The starting design is a 71-residue minibinder that lays its second helix across its target, a DUF484 domain-containing protein from Lautropia. Every structure and binding outcome here is a computational prediction, with no experiment behind it.

Target sequence: MSFTSLPGGSPREADERRRVDALSADEVAAWLQRNPEFFESHHDMLSQLKLRHPHGGRAISLIERQVTVLRDANRMLEKRLADFLRIGRENDALSMKMQGLAHALLGERDPARLPGLLCAGLRRGFDVPFVVVRLWAEVNLPEASQGPVSASLQQWADRLEQPYCGPATQDEILGWFPERGQEVASMAAMALRAGNEIRSFGLLVIGSHDPNRFQAGMGTVVLEQLADMAGASLSRALPPKESA

Starting binder: MTATEQLEAEIALIQAAIAEVEGVIESGGFELFTERQQEMFIEILGYNRKYLAMQLVRLEKKQRRAALRAR

Backbone model:
């Protein structure tokens, strides 16, 4: 005990006062951990405790501090919920656009119009500036077959298990776009297949000015649905198998 | 990991997220959220269920194509 004797107080009261003053924060914390019922019998003291703000200012009760923490957490939760809802609404809007395009393609009776209808619907409905389709099966469609496609690119398309997303780096694909695709910063490439076949009969490529629009490693669920819809629709323009 | 195994893992995460949101909605404290927050939870559940349905169809298709490639 480093206390000196205090005038005016009894020795025993001064000793108890010194002991209380000498309690460490760790000793108080340990005692409270062993005696959690303390706050049940001292409820009014808990609500009346005042805590200083870390940088000074107005003293606040422990309950006011807890309410502030809970309010801030609630605001963060609401912000995260709003972000999830925005994403969900965007995905739902994309699904509605896909359904509209599918409906239009199903209603078209002339297979020769299908490539143009698909490309126009994608440019308008999905806000993509660059859309091209190439078919390498034997077809008689004026807009879809614009010249030979290399065997290596056809093999690349056959190996696609999901749409490619990334930079527009293949010179052959870039040559399909106006001005050799110099404004195409990112693209998505989708193999076109009839039914469950592995062999592709064509390729659908969409591109954007925005390098982040079609990023490598992004989710491809909507693009896979587009590839399936386009493949099913454009397969109506393929010649039937001769075995029939 | 195969593309099918990656998709199965994604589906499991979506299922866990749906179960978590269902747990919040069914909890005894759900009424303590604001009416706006309660509506947000319900709407999120709806979107996640739609997305799960889409991913299940996609998984079935990938499994069929993987079987064809193995032949």
């Amino acid at each position: 005990m480093s206390f000196t004797s205090l005038p005016g107080g009894s020795p025993r009261e001064a000793d108890e006062r010194r002991r209380v003053d000498a309690l460490s924060a760790d000793e108080v914390a340990a005692w409270l951990q062993r005696n959690p019922e303390f706050f049940e019998s001292h409820h009014d003291m808990l609500s009346q405790l005042k805590l200083r703000h870390p940088h000074g200012g107005r003293a606040i009760s422990l309950i006011e501090r807890q309410v502030t923490v809970l309010r801030d957490a609630n605001r963060m939760l609401e912000k995260r919920l709003a972000d999830f809802l925005r994403i969900g609404r965007e995905n739902d809007a994309l699904s509605m656009k896909m359904q509209g395009l599918a409906h239009a393609l199903l209603g078209e009776r002339d297979p020769a119009r299908l490539p143009g209808l698909l490309c126009a619907g994608l440019r308008r409905g999905f806000d993509v500036p660059f859309v091209v389709v190439r078919l390498w099966a034997e077809v008689n469609l004026p807009e879809a077959s614009q010249g030979p496609v290399s065997a290596s690119l056809q093999q690349w398309a056959d190996r696609l298990e999901q749409p490619y997303c990334g930079p527009a780096t293949q010179d052959e694909i870039l040559g399909w776009f106006p001005e050799r695709g110099q404004e195409v910063a990112s693209m998505a490439a989708m193999a076109l297949r009839a039914g469950n076949e592995i062999r592709s009969f064509g390729l659908l490529v969409i591109g954007s000015h925005d390098p982040n629009r079609f990023q490598a490693g992004m989710g491809t669920v909507v693009l896979e649905q587009l590839a399936d819809m386009a493949g099913a629709s454009l397969s109506r323009a393929l010649p039937p198998k001769e075995s029939a | 990991m195969t593309a099918t195994e990656q998709l199965e893992a994604e589906i499991a995460l979506i299922q866990a997220a749906i179960a978590e949101v269902e747990g919040v909605i069914e909890s005894g404290g759900f009424e303590l959220f604001t009416e706006r927050q309660q509506e947000m939870f319900i709407e999120i559940l709806g979107y996640n269920r739609k997305y799960l349905a889409m991913q299940l169809v996609r998984l079935e298709k990938k499994q069929r194509r993987a079987a064809l490639r193995a032949r």

At one end of that helix, binder Met40, Phe41, Ile44 and Tyr47 cover a largely hydrophobic patch around target Leu81, Phe84 and Leu85. Farther along, binder Met54, Gln55 and Arg58 gather around target Val221. At the far end, binder Leu68 and Arg69 reach target Ile198.

## Design 1

Q: Would the binder bind better or worse after Met40Ile, Tyr47Thr and Arg69Lys?

A: Worse, the prediction says. Binder Met40 and Tyr47 originally lie against target Leu85 and its neighbours, while Arg69 hydrogen-bonds to the backbone of target Asp158. Shorter side chains may fail to reach, but the variant cannot be placed reliably. The starting design remains the parent sequence, the one that receives further edits.

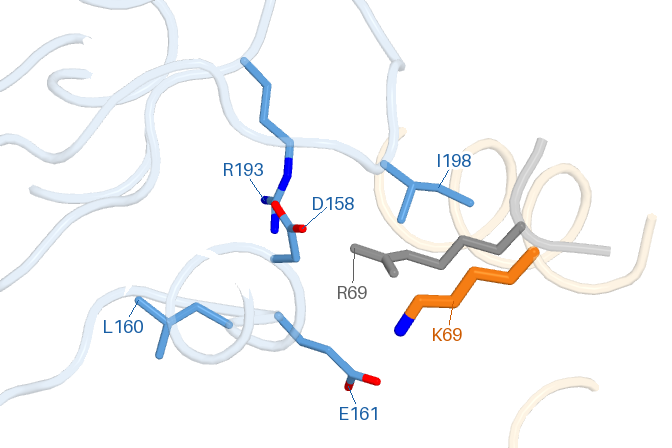
Arg69Lys near target Asp158 and Glu161, with the old side chain gray, the new one orange and target residues blue. Throughout, dashed lines are the polar contacts of just the one model drawn; the text follows the consensus of the predictions, so the two can differ.

## Design 2

Q: How do Met54Leu, Gln55Leu and Arg58Tyr look for binding?

A: Promising: predicted binding improves. Both leucines keep contact with target Val221, plausibly suiting its nonpolar surface. Binder Tyr58 gives up arginine's salt bridge to target Glu224, but extends its packing to Gln225 and Asp228 and hydrogen-bonds to the latter. Binder Ala3 and Gln6 also engage target Gln162. The edits share the credit, and all enter the parent sequence.

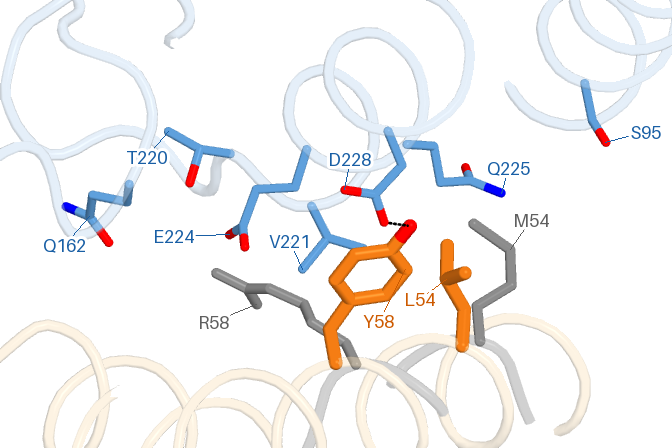
Arg58Tyr and Met54Leu beside target Val221, Glu224, Gln225 and Asp228.

## Design 3

Q: If the variant with Lys61Leu, Arg65Asn and Arg69Glu were made, would it lose grip on the target?

A: Yes, its predicted grip would loosen greatly, and no trustworthy placement emerges. In the parent sequence, Lys61 pairs with target Asp228, Arg65 lies near target Arg193, and Arg69 bonds to the target backbone at Asp158 and Leu160. Removing positive charges and adding a negative one probably suits this rather acidic region badly.

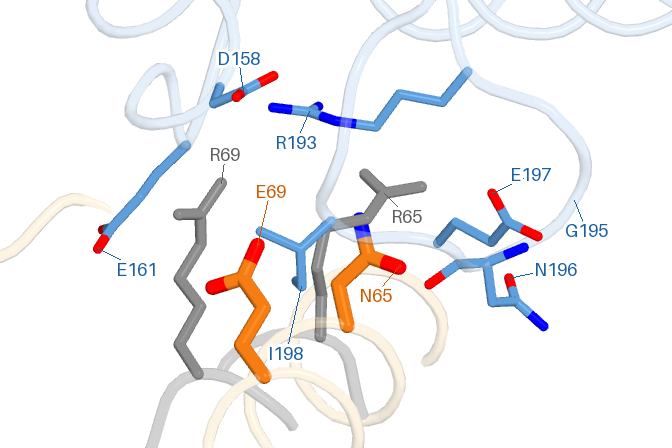
Arg69Glu and Arg65Asn, laid onto the earlier design's pose, near target Asp158, Glu161 and Arg193.

## Design 4

Q: Are Tyr58Arg, Lys62Leu and Gln63Lys bad news for binding?

A: Yes, computed binding suffers badly. The new arrangement is uncertain, but the edits remove binder Tyr58's broadly packed ring and Lys62's amine, which bonds to target Glu224 and the Glu161 backbone. Those losses seem likelier causes than replacing binder Gln63, which has no lasting contact.

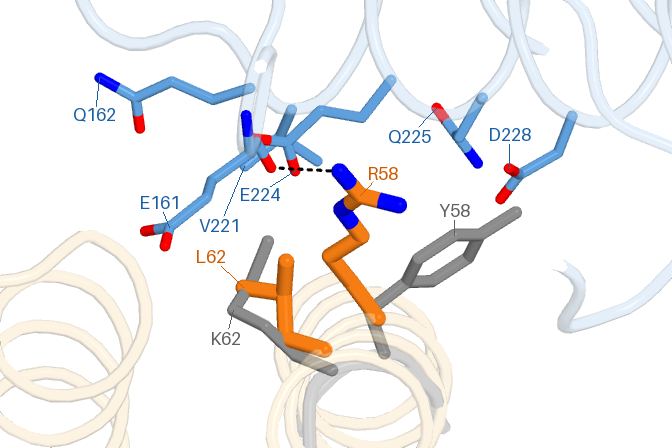
Tyr58Arg and Lys62Leu near target Glu161, Glu224 and Asp228.

## Design 5

Q: Would binding be better or worse after Ile44Tyr and Tyr47His?

A: Much worse, as modelled. Binder Ile44 and Tyr47 both touch target Leu85, and neither replacement does. Binder His47 gains a hydrogen bond to target Asp92, but that apparently cannot make up for the lost hydrophobic packing.

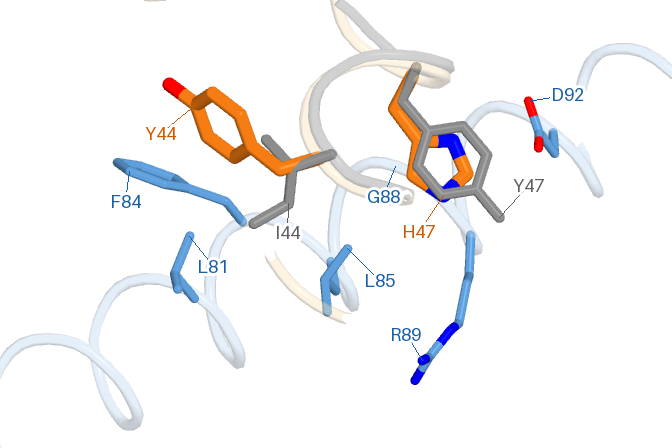
Tyr47His and Ile44Tyr around target Phe84, Leu85 and Asp92.

## Design 6

Q: How does Arg65Met look for binding?

A: Very poor; predicted binding deteriorates sharply. Binder Arg65 sits close to target Arg193, so removing a like charge might seem helpful. Yet the methionine variant finds no dependable position, and the parent's contacts do not explain why.

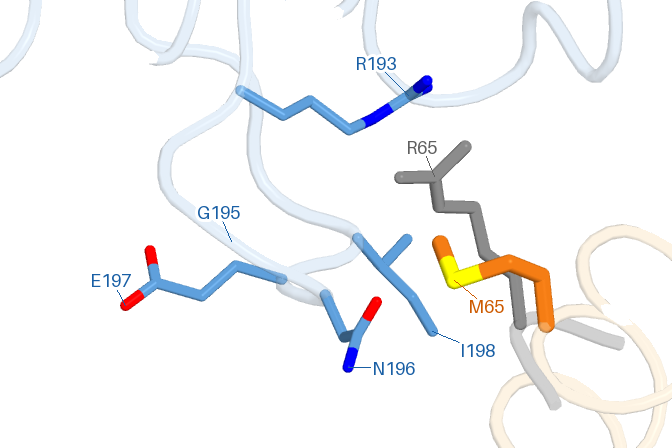
Arg65Met near target Arg193 and Gly195.

## Design 7

Q: Would a variant with Leu54Gln and Tyr58Arg lose grip?

A: Yes, its grip is expected to loosen. Binder residue 54 loses target Gln225. Binder Arg58 forms salt bridges with target Glu224 and Asp228 but packs less widely than tyrosine, and the first helix lets go of target Gln162. Packing appears to be worth more here than extra charge pairs.

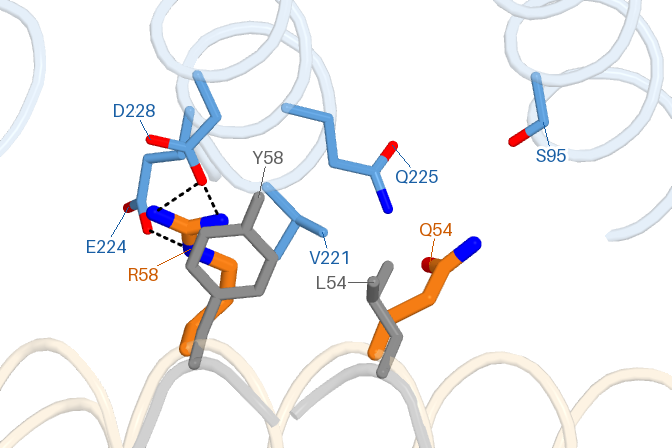
Tyr58Arg and Leu54Gln beside target Val221, Glu224, Gln225 and Asp228.

## Design 8

Q: Frankly, are Ala3Glu and Ser27Val bad news?

A: Yes, predicted binding falls steeply, leaving the binder's position unresolved. Binder Ala3 nestles against target Glu161 and Gln162, where a larger, negative side chain could be crowded and repelled. Binder Ser27 has no regular target partner, though valine might disturb its loop.

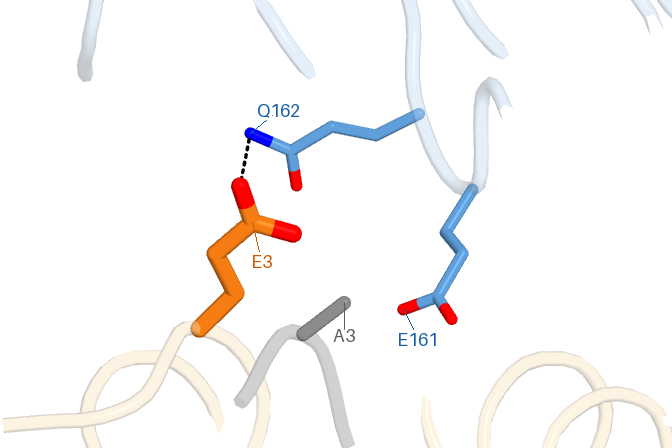
Ala3Glu beside target Glu161 and Gln162.

## Design 9

Q: Would the binder do better or worse with Tyr47Phe and Arg69Leu?

A: Far worse, by prediction, with no convincing bound arrangement. Phenylalanine keeps binder residue 47's ring and drops only its hydroxyl. Leucine cannot reproduce Arg69's hydrogen bonds to the target backbone, which makes it the stronger suspect, although the effects are not separated.

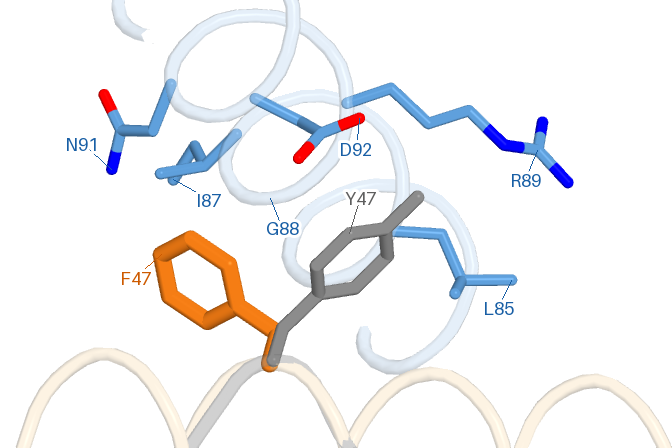
Tyr47Phe, laid onto the earlier design's pose, near target Leu85, Arg89 and Asp92.

## Design 10

Q: How does Ala17Phe look for binding?

A: Promising: computed binding improves. Ala17, on the binder's first helix, makes no sustained contact, whereas phenylalanine reaches target Phe84. The ring probably buries more of the hydrophobic patch that the second helix already uses. Phe17 joins the parent sequence.

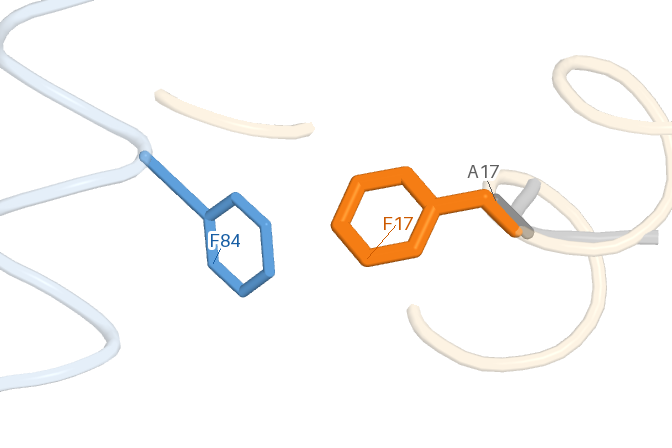
Ala17Phe beside target Phe84.

## Design 11

Q: With Arg36Lys, Glu43Trp and Tyr47Asp, would the binder lose grip?

A: Yes, its modelled grip would weaken severely. Binder Trp43 still touches target Leu85 but forfeits the salt bridge to Arg89. Binder Asp47 replaces a well-packed ring with a negative charge near target Asp92, probably causing repulsion. Binder residue 36 also loses its faint contact with target Glu78.

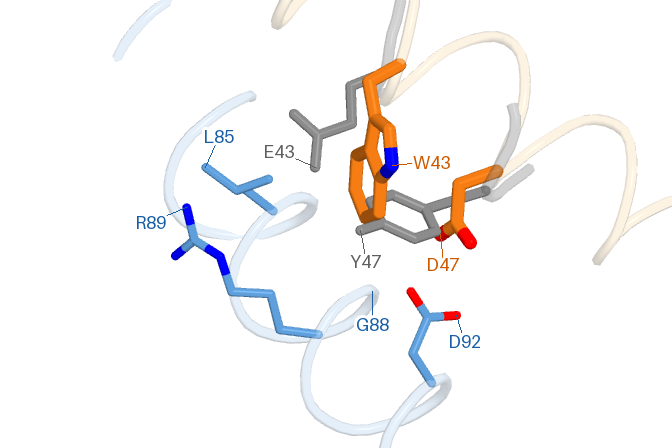
Tyr47Asp and Glu43Trp near target Leu85, Arg89 and Asp92.

## Design 12

Q: Are Met40Glu and Lys62Leu bad news for binding?

A: Yes, predicted binding suffers, and the binder sits differently. Its residue 40 leaves target Leu81, Ala82 and Leu85 for Phe84 and a salt bridge with Arg80. Binder Leu62 keeps neither of lysine's polar links. The new charge pair seems a poor trade for the original contacts.

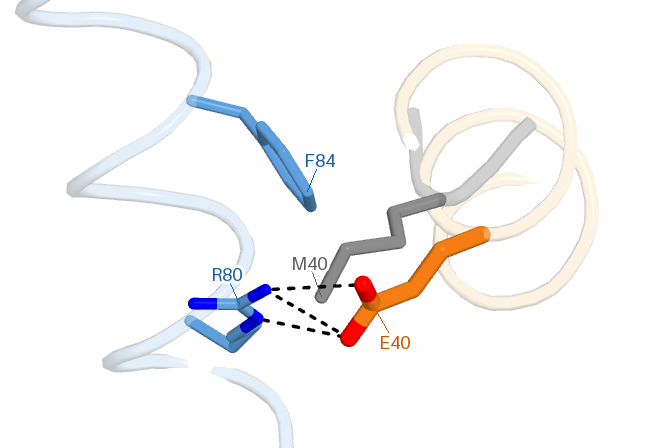
Met40Glu near target Arg80 and Phe84, with the old binder laid onto the new pose.

## Design 13

Q: Would binding be better or worse after Glu39Lys, Phe41Ile and Asn48Met?

A: Worse, according to the prediction. The binder shifts: residue 41 moves from target Leu81 to Phe84, while the previously unengaged residue 48 meets target Glu78 and Leu81. Binder residue 39 stays out of contact. The altered hydrophobic face may encourage a poorer fit.

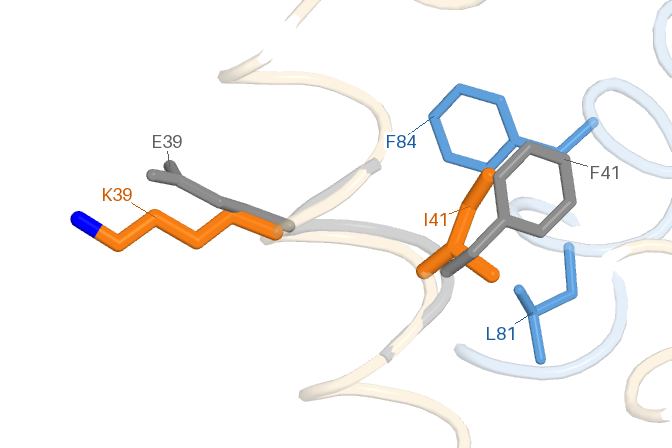
Phe41Ile and Glu39Lys with target Leu81 and Phe84, the old binder laid onto the new pose.

## Design 14

Q: How do Phe17Gly, Phe33Leu and Leu68Arg look for binding?

A: Poor; modelled binding deteriorates. Binder residues 17 and 33 lose target Phe84 and Leu77 respectively, and glycine may also weaken the first helix. Binder Arg68 keeps target Ile198 and adds a salt bridge to Glu197 and a hydrogen bond to the Asn196 backbone, apparently too little compensation.

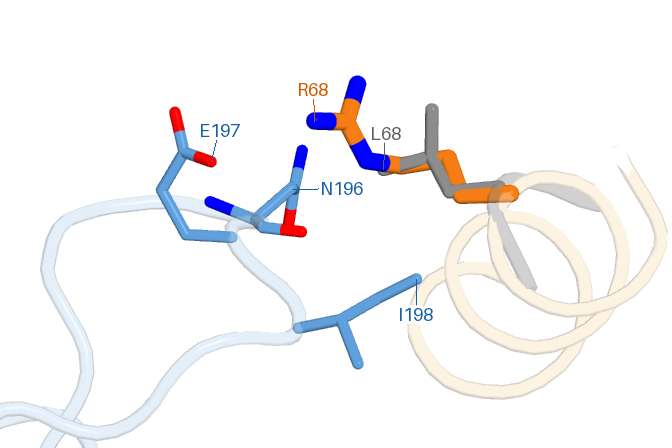
Leu68Arg beside target Asn196, Glu197 and Ile198.

## Design 15

Q: If the Arg65Lys variant were made, would it lose grip?

A: Yes, its predicted grip would loosen greatly. In the current parent sequence, Arg65 hydrogen-bonds to the backbone of target Gly195. Lysine loses that bond while staying near target Arg193, and binder Leu68 and Arg69 lose contacts too. Since methionine also fares badly here, arginine's long reach and branched, hydrogen-bonding tip probably matter more than charge alone.

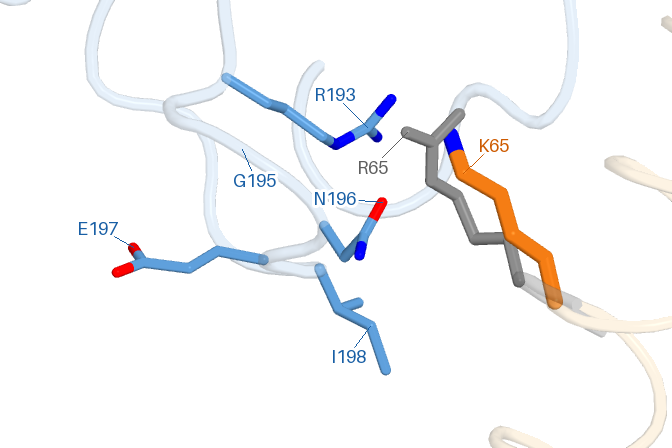
Arg65Lys near target Arg193, Gly195 and Ile198.

## Design 16

Q: Are Ala53Gln and Lys62Arg bad news for binding?

A: No, good news: predicted binding rises. Binder Arg62 keeps the salt bridge to target Glu224, now also packs against it, and exchanges a hydrogen bond to the Glu161 backbone for one to Thr220. Binder Leu7 also meets target Val221. Binder residue 53 stays off the interface, so arginine is the likelier contributor, though untested alone. Both edits enter the parent sequence.

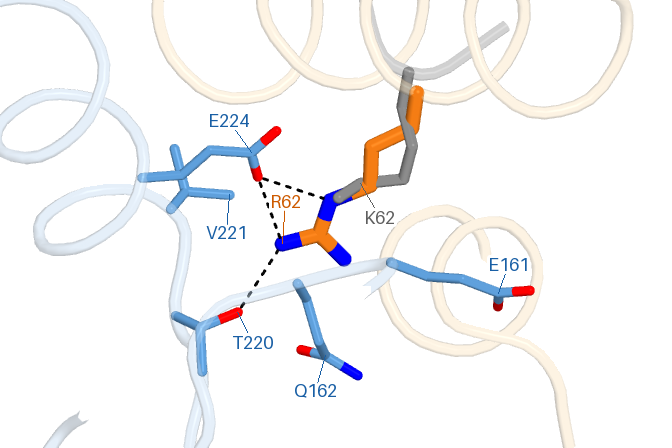
Lys62Arg near target Glu161, Thr220 and Glu224.

## Design 17

Q: Would the binder bind better or worse after Glu10Asp and Phe41Tyr?

A: Neither; predicted binding is similar. Binder Tyr41 rests on target Leu81 as phenylalanine does, and shortening binder Glu10 removes only a glancing contact with target Gly219. The parent sequence stays unchanged.

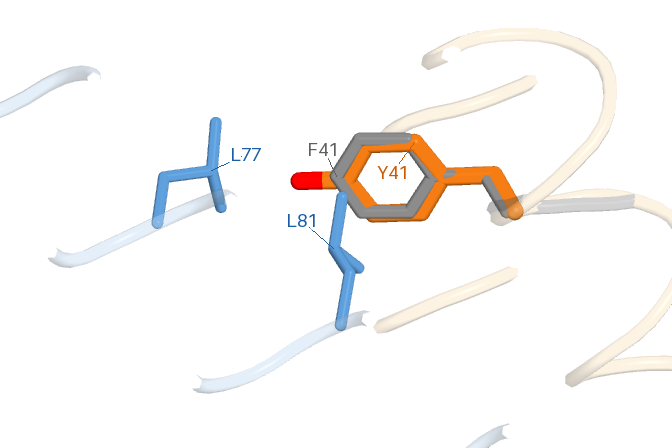
Phe41Tyr beside target Leu77 and Leu81.

## Design 18

Q: How do Phe33His, Gln37Ser and Arg69Gly look for binding?

A: Very poor; computed binding drops sharply. Binder His33 only grazes target Leu77, and Ser37 keeps a hydrogen bond to target Glu78 but loses the one to Asn74. Binder Gly69 gives up arginine's bonds to the target backbone and nearly all its packing. Both ends of the interface appear weakened together.

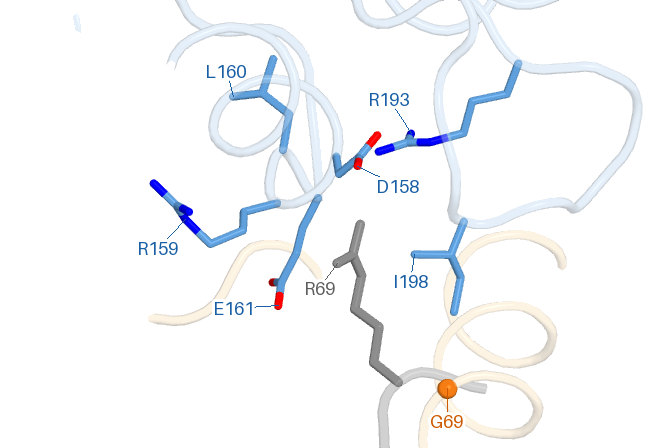
Arg69Gly near target Asp158, Leu160 and Ile198.

## What the target wants

The best design is design 16, predicted to bind far better than the start, with a confidently modelled interface. It carries Ala17Phe, Ala53Gln, Met54Leu, Gln55Leu, Arg58Tyr and Lys62Arg.

Final binder: MTATEQLEAEIALIQAFIAEVEGVIESGGFELFTERQQEMFIEILGYNRKYLQLLLVYLEKRQRRAALRAR

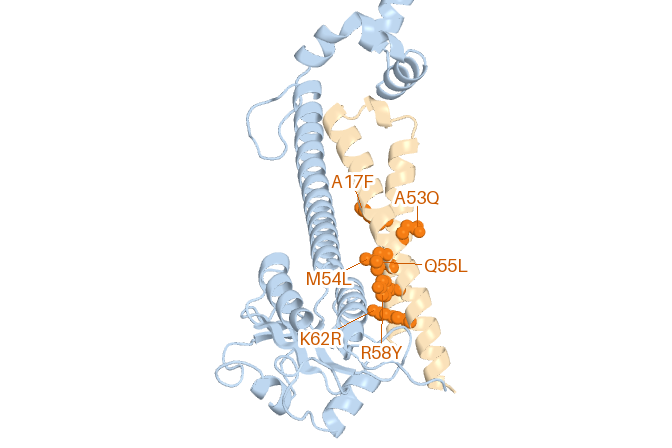
The whole final complex, with the target pale blue, the binder pale orange and side chains that differ from the start as orange spheres.

Over target Leu77, Leu81, Phe84 and Leu85, the predictions favor hydrophobic cover: binder Phe17, Phe33, Met40, Ile44 and Tyr47, with either phenylalanine or tyrosine at 41. At the edges, binder Gln37, Glu43 and Lys50 supply polar partners for target Asn74, Arg89 and Asp92.

Around target Val221, Glu224 and Asp228, they favor binder leucines at 54 and 55, tyrosine at 58 and arginine at 62, although these arrive in combined edits. Near the binder's end, they favor arginines at 65 and 69 that hydrogen-bond to the target backbone, despite nearby target Arg193. Single edits give the clearest support to binder Phe17 and Arg65.

The predictions disfavor designs that put acidic side chains at binder positions 3, 40, 47 or 69, trade broad packing for extra salt bridges, or treat lysine as a substitute for those backbone-bonding arginines.